Interviewer: How does a small helical binder grip a greasy patch whose rim is made of exposed backbone, glutamines and charged side chains? That is the problem at this site on oxidized purine nucleoside triphosphate hydrolase from Oppiidae.

The target's sequence is: MSGNKVIRKDTLVLVTNKCQQILLGLKKRGFGVNKWNGFGGKVEANESIEDAAKRELLEECNLECNRLEKIGILSFEFVSDPTAPQHLEIHVFHTQDVSGEVRESDEMKPKWFAIQDIPFKDMWADDPLWFPIWLKGSRFRGFFRFSGQSTITDYTLQEISKDSKLEAIQY

The starting minibinder is: LGLTKEQLLLLLAFNIYKNEYPDEDSEEIREKVKEALDAGDFDEARRLAKKSPGLQAMFNFVEKMLD

The predicted pose of the binder on its target:
Amino acid sequence: MSGNKVIRKDTLVLVTNKCQQILLGLKKRGFGVNKWNGFGGKVEANESIEDAAKRELLEECNLECNRLEKIGILSFEFVSDPTAPQHLEIHVFHTQDVSGEVRESDEMKPKWFAIQDIPFKDMWADDPLWFPIWLKGSRFRGFFRFSGQSTITDYTLQEISKDSKLEAIQY
Amino acid sequence: LGLTKEQLLLLLAFNIYKNEYPDEDSEEIREKVKEALDAGDFDEARRLAKKSPGLQAMFNFVEKMLD
């Protein structure tokens, strides 16, 4: 038991439509407030990661989803921020298979963006590094260490071929 | 209806390029390239980008990424 890290697992869902737009939410409170992001949150003790992704999508922007495609795994360390989880593992999904009408929640103000208008300067700094990998049709695995909410101090990022497995970060 | 993978990557790469290299080329050239991209005129955007070494390199990199 000594030496094991406590890893918080979260979900992140990227929603696109057939008009080549991505749905992002402006975070209204909490960690990462005033940044645009996909929809997601903490995986609860008695639910699968995929069920958490669907639940959070519904809660945050009122979209139901039948099918999610897992596109990557990102791990984070946040130094010098006592409000951040020390070790965060985010399971990243994509879907176009949603129903319902997009609606603002207490957590997020949603907006559709054309690809050329994605607000990278108001997003977490890792996003412009892995979005290209995703959009060319590949999966990814990465690790990012942040100082504050704006500065990546070091990272790894690898493209994962279709035939390789996505693996959780080991302790 | 949909854009090709190359066209999507060009839109994305231009967006990232503008944020990372805001002073690399004139505002006039960037705005003309953006207008062409927004209109879906990717051939015109590439032609205009030849006037800027940075933008031309960005377009060439996207092409090679998909090779």

Designer: All structures and binding changes here are computed, not measured. At the start, the binder's first helix lays Leu9, Leu11, Leu12 and Ile16 across a patch that includes target Ile115, Phe120, Pro132 and Leu135. Binder Lys5, Asn15 and Asp38 make hydrogen bonds around the rim.

Interviewer: What happens on changing the binder's asparagine 15 to serine?

Designer: It gives a predicted gain, and the edit is kept. On the first helix, asparagine hydrogen-bonds to the backbone of target Ile115, Gln116 and Ile118. Serine keeps only the bond to Ile115, but rests against Ile118 as well as Gln116 and Phe120. The smaller side chain may let the helix settle better.

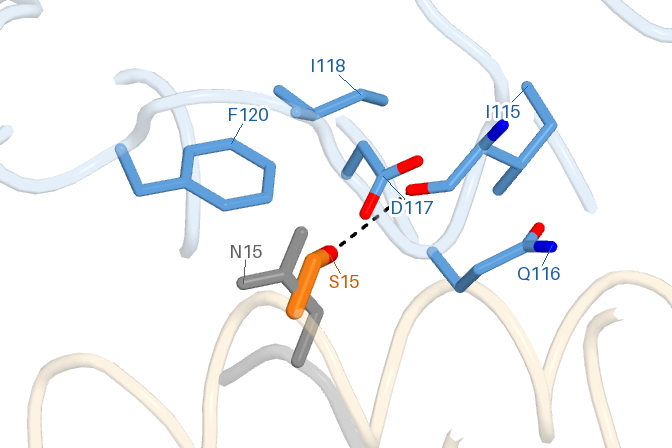
Asparagine 15 to serine, with the old side chain gray, the new one orange, and target residues including Ile115, Gln116 and Ile118 blue. The close-ups each come from a single predicted structure, whose polar contacts are dashed; the description keeps to bonds found in a majority of the models.

Interviewer: And leucine 12 to isoleucine?

Designer: Predicted binding is essentially unchanged, so leucine stays. Both isomers touch target Ile115, Phe120, Phe131, Pro132 and Leu135, at the heart of the patch. Binder Lys5 loses its hydrogen bond, at no evident cost.

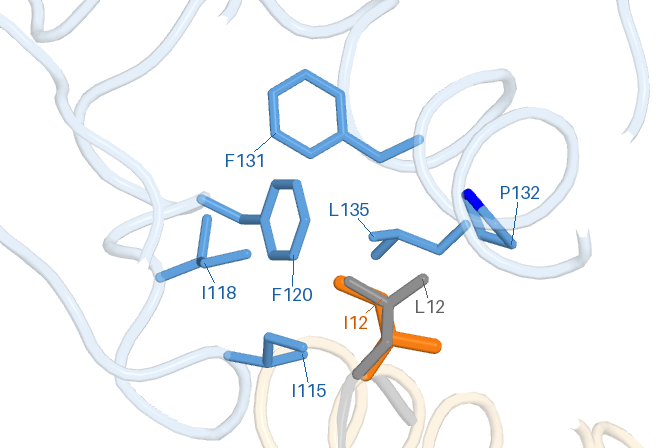
Leucine 12 to isoleucine, among target Ile115, Phe120, Phe131, Pro132 and Leu135.

Interviewer: What about lysine 34 to arginine with aspartate 67 to asparagine?

Designer: The pair brings a predicted gain, and both carry forward. On the second helix, arginine keeps lysine's contact with target Gln116 and its salt bridge to Asp117, while position 67 has no lasting contact either way. Binder Lys18 now also pairs with target Asp117, and binder Asp38 no longer sits near that like charge. Better charge matching may explain it, but neither edit can take sole credit.

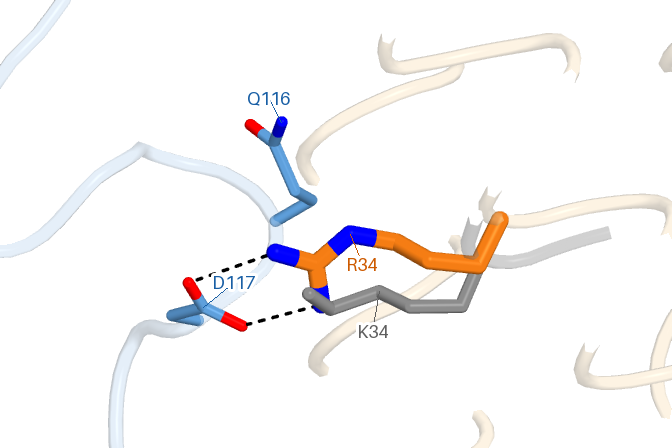
Lysine 34 to arginine, beside target Gln116 and Asp117.

Interviewer: How does leucine 11 to alanine fare?

Designer: It shows a predicted loss against the best design so far. Alanine still touches target Ile115 and Gln116, but a methyl group presumably covers them less fully.

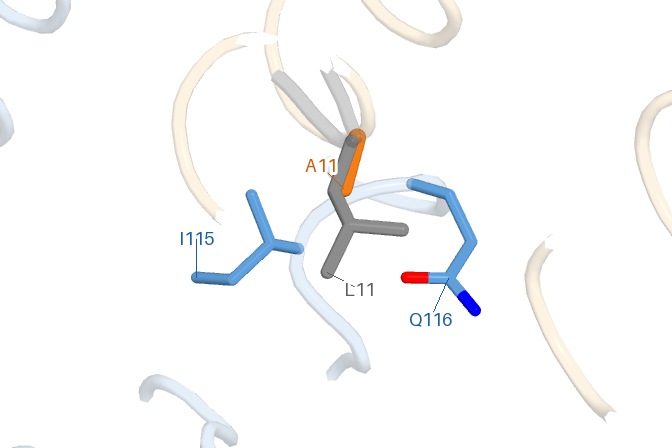
Leucine 11 to alanine, beside target Ile115 and Gln116.

Interviewer: Suppose leucine 11 to alanine comes with arginine 34 to lysine?

Designer: The prediction is about level, and neither edit is kept. Alanine has the same partners as leucine, and lysine holds the salt bridge to target Asp117 while leaving Gln116. The contacts don't explain why alanine's cost disappears, but this cautions against calling either Leu11 or Arg34 essential.

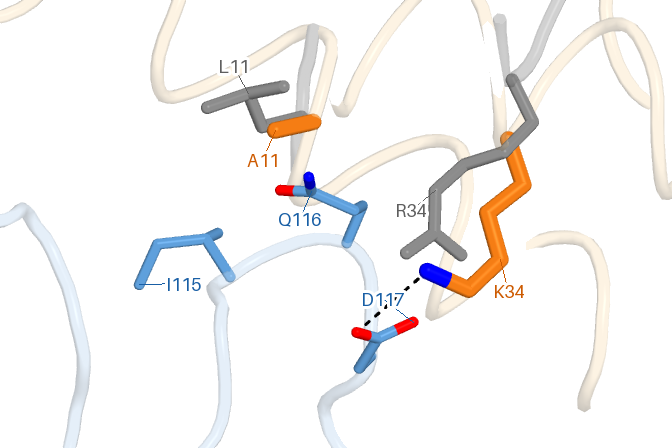
Leucine 11 to alanine and arginine 34 to lysine, with target Ile115, Gln116 and Asp117.

Interviewer: What of leucine 9 to isoleucine with phenylalanine 14 to glutamine?

Designer: That mutant suffers a large predicted loss. Leucine lies against target Pro132, Leu135 and Lys136, whereas isoleucine holds none of them, and binder Lys5 lets go of Lys136 too. Position 14, on the same helix, still meets target Gln116. The contacts point toward position 9, though the edits aren't separated.

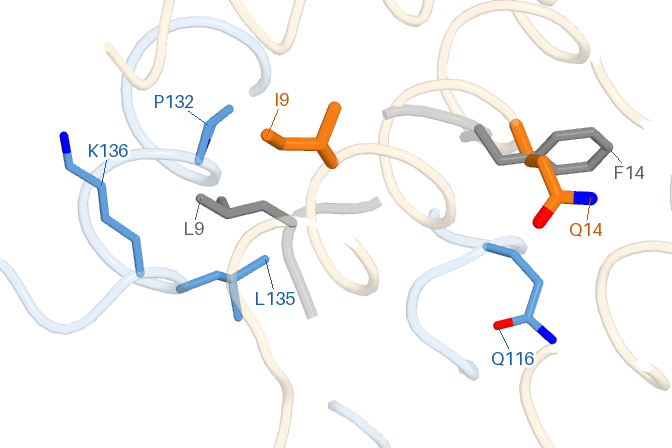
Leucine 9 to isoleucine and phenylalanine 14 to glutamine, with target Gln116, Pro132, Leu135 and Lys136.

Interviewer: And leucine 3 to proline with asparagine 19 to aspartate?

Designer: A predicted loss follows. Proline, in the opening loop, keeps leucine's contact with target Gln20. On the first helix, aspartate moves asparagine's backbone hydrogen bond from target Lys121 to Phe120 and stops packing against Phe120, while binder Lys18 loses its salt bridge. A charge may be unwelcome beside that ring, but proline could also contribute.

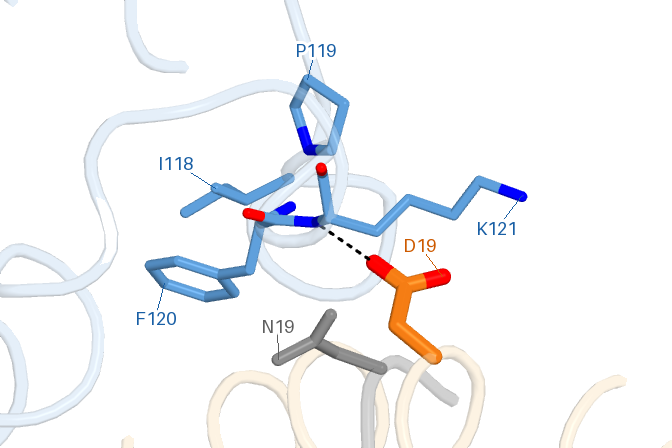
Asparagine 19 to aspartate, near target Phe120 and Lys121.

Interviewer: What does aspartate 38 to isoleucine do?

Designer: It produces a predicted loss. Aspartate hydrogen-bonds from the second helix to target Gln116, and isoleucine can only lean on it. Binder Asn19 also loses its hydrogen bond. As this is a lone edit, it suggests that the glutamine's amide prefers a polar partner here.

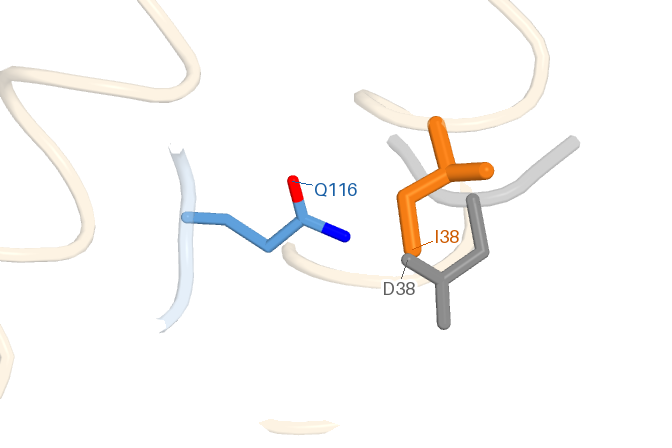
Aspartate 38 to isoleucine, beside target Gln116.

Interviewer: How about leucine 11 to valine with lysine 18 to methionine?

Designer: The predicted loss is large, and the binder can't be placed reliably, so its new contacts are unknown. Previously, Leu11 covers target Ile115 and Gln116, while binder Lys18 bonds to the backbone of Gln116 and pairs with Asp117. Methionine can't replace those polar links and valine suits helices less well, so either might matter.

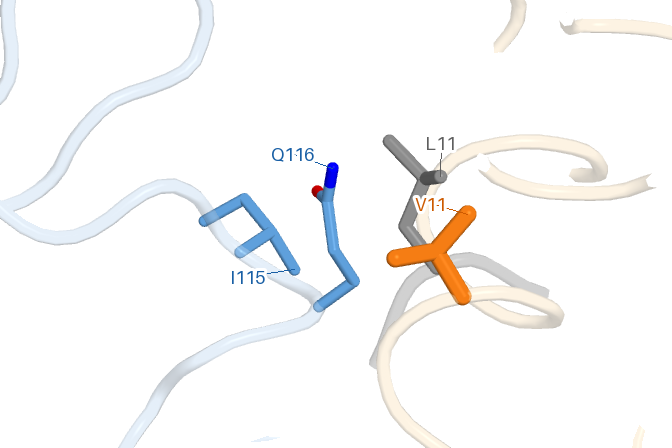
Leucine 11 to valine, with target Ile115 and Gln116.

Interviewer: And leucine 1 to glutamate with methionine 65 to valine?

Designer: This mutant comes out as a predicted loss. Position 1 goes from grazing the target to having no stable contact. On the fourth helix, valine retains target Pro132 and Lys136 but misses Ile133, which methionine reaches. Shorter reach is a plausible cause, though not an isolated one.

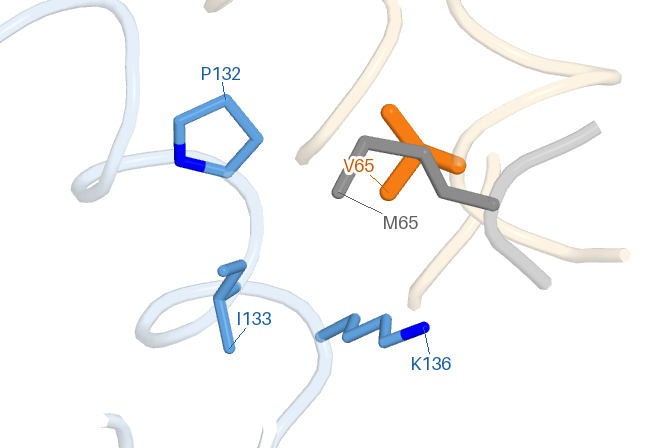
Methionine 65 to valine, by target Pro132, Ile133 and Lys136.

Interviewer: What comes of glycine 2 to serine?

Designer: Predicted binding holds steady, and glycine stays. This loop position only brushes target Gln20, and serine finds no lasting partner, so little seems to be at stake.

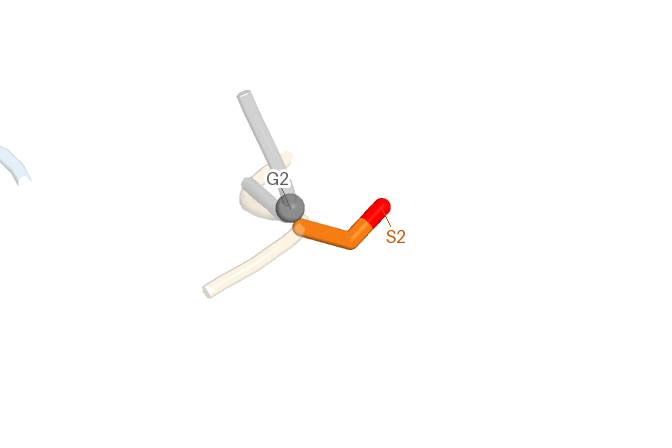
Glycine 2 to serine, with no target residue near enough to draw.

Interviewer: What about leucine 9 to phenylalanine with leucine 66 to lysine?

Designer: Together they cause a large predicted loss. Phenylalanine touches target Pro132 and Lys136 but gives up Leu135, and binder Met65 slips off target Ile133. Position 66 only skims target Lys136 either way. The ring may fit poorly, or the new lysine may be disfavored near another positive charge.

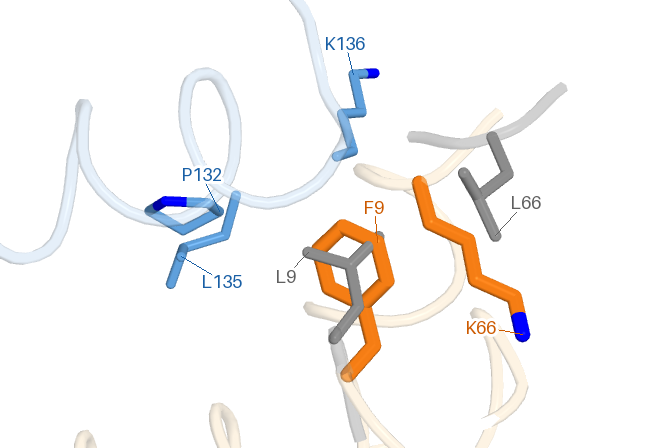
Leucine 9 to phenylalanine and leucine 66 to lysine, with target Pro132, Leu135 and Lys136.

Interviewer: And lysine 5 to arginine with phenylalanine 14 to tryptophan?

Designer: There is a large predicted loss. Arginine keeps the hydrogen bond to the backbone of target Lys136, and tryptophan stays on target Gln116, although binder Arg34 comes off it. Crowding is possible, but such modest changes hardly explain the size of the drop.

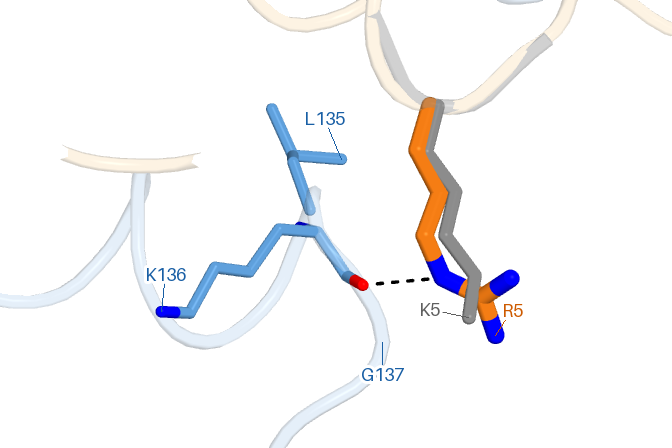
Lysine 5 to arginine, near target Leu135, Lys136 and Gly137.

Interviewer: How does leucine 11 to tyrosine do with asparagine 19 to histidine?

Designer: It too gives a large predicted loss. Tyrosine retains target Ile115 and Gln116, and histidine retains Phe120 and Lys121 without asparagine's backbone hydrogen bond. Both side chains are bigger, so added bulk under the helix may be the trouble.

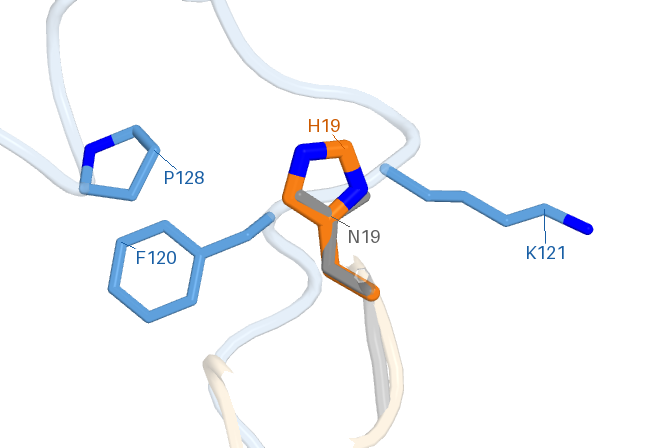
Asparagine 19 to histidine, by target Phe120, Lys121 and Pro128.

Interviewer: What of leucine 9 to valine with leucine 11 to alanine?

Designer: The result is a large predicted loss. Alanine keeps its target neighbors, but valine drops Pro132, Leu135 and Lys136, and binder Lys5 detaches from Lys136. This echoes isoleucine at position 9, suggesting that side chains branching next to the backbone struggle to reach this target helix.

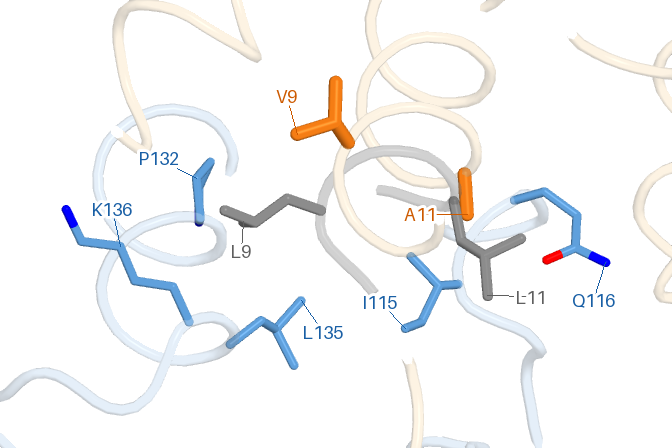
Leucine 9 to valine and leucine 11 to alanine, with target Ile115, Gln116, Pro132, Leu135 and Lys136.

Interviewer: And leucine 1 to arginine with aspartate 38 to tryptophan?

Designer: That is a predicted loss. Arginine gives up leucine's faint contact. Tryptophan spreads over target Gln20 and Gln116 without aspartate's hydrogen bond, and binder Leu11 leaves target Ile115. As with isoleucine at 38, packing seems a poor substitute for that bond.

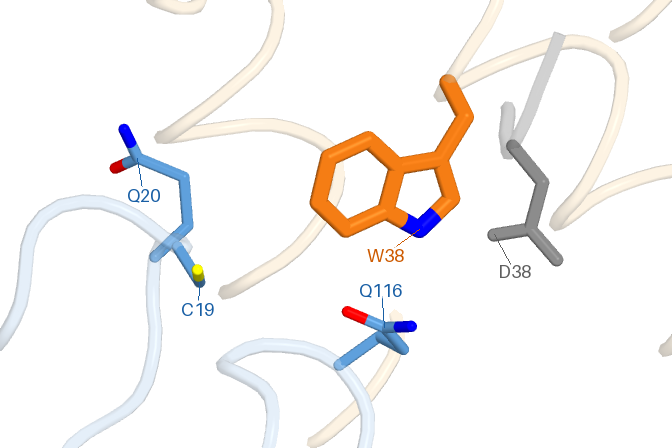
Aspartate 38 to tryptophan, with the old binder overlaid on the new pose, near target Cys19, Gln20 and Gln116.

Interviewer: What happens with phenylalanine 14 to tyrosine and asparagine 19 to alanine?

Designer: They yield a predicted gain, making this mutant the best design so far. Tyrosine keeps a ring against target Gln116. Alanine still touches target Phe120 and Lys121 despite losing the hydrogen bond, and binder Leu66 settles onto target Lys136. Alanine's small size and liking for helices may help, but tyrosine's share is unknown.

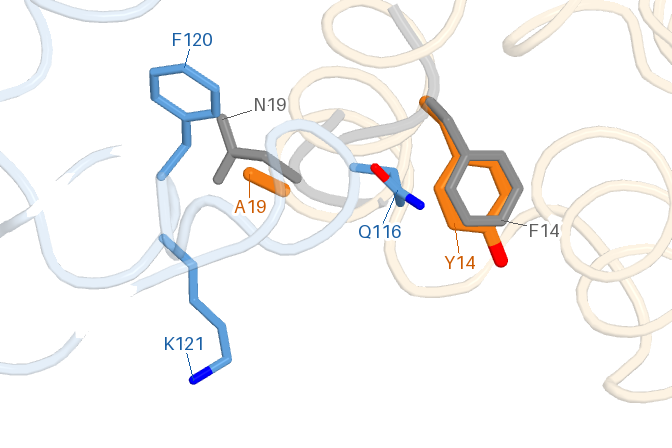
Phenylalanine 14 to tyrosine and asparagine 19 to alanine, with target Gln116, Phe120 and Lys121.

Interviewer: From there, what about leucine 11 to alanine with proline 53 to lysine?

Designer: A predicted loss results, so neither is kept. Position 53, on the fourth helix, has no regular target contact before or after. Alanine still meets target Ile115 and Gln116, while binder Met65 replaces Leu66 against target Lys136. Thinner packing at 11 may contribute, though its cost evidently depends on context.

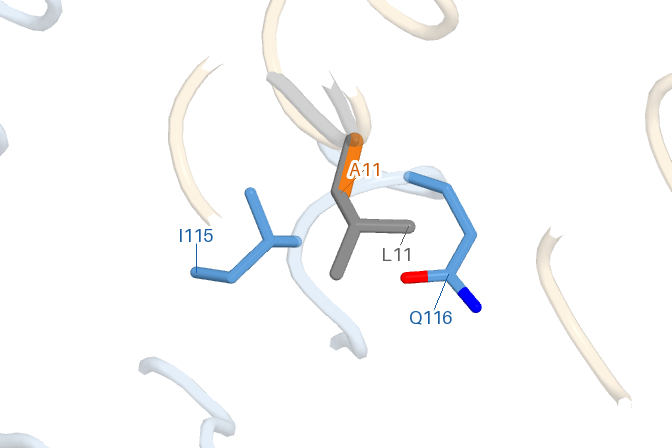
Leucine 11 to alanine, next to target Ile115 and Gln116.

Interviewer: Which design is best overall?

Designer: The one carrying Tyr14, Ser15, Ala19, Arg34 and Asn67, which shows a large predicted gain over the start and a confidently modelled interface.

Its sequence is: LGLTKEQLLLLLAYSIYKAEYPDEDSEEIREKVREALDAGDFDEARRLAKKSPGLQAMFNFVEKMLN

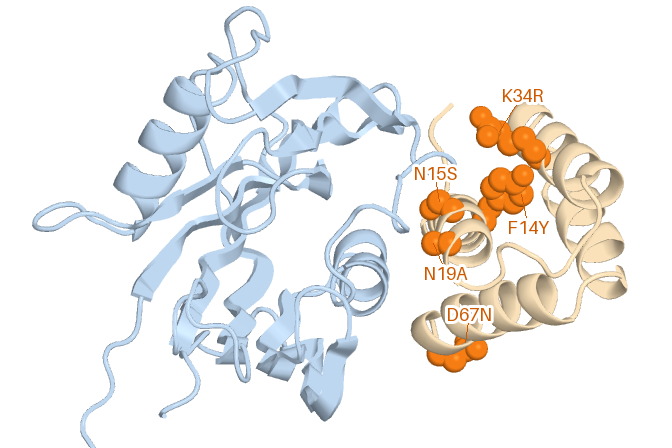
The whole final complex, with the target pale blue, the binder pale orange, and side chains that differ from the start as orange spheres.

Interviewer: So what does this target want from a binder?

Designer: The predictions favor an aliphatic face on the binder's first helix: leucine at 9 against target Pro132 and Lys136, usually leucine at 11 over Ile115, leucine or isoleucine at 12, and Ile16 against Phe120. Binder Met65 and Leu66 extend that cover. They also favor small side chains at 15 and, on paired evidence, at 19, even with fewer hydrogen bonds. Around target Gln116 and Asp117, the preferred set is tyrosine at 14, positive charges at 18 and 34, and a hydrogen-bonding aspartate at 38.

They disfavor a hydrophobic replacement at 38. With less certainty, because the edits come in pairs, they also argue against valine, isoleucine or phenylalanine at 9, much bulkier side chains at 11, 14 or 19, and a shorter one at 65.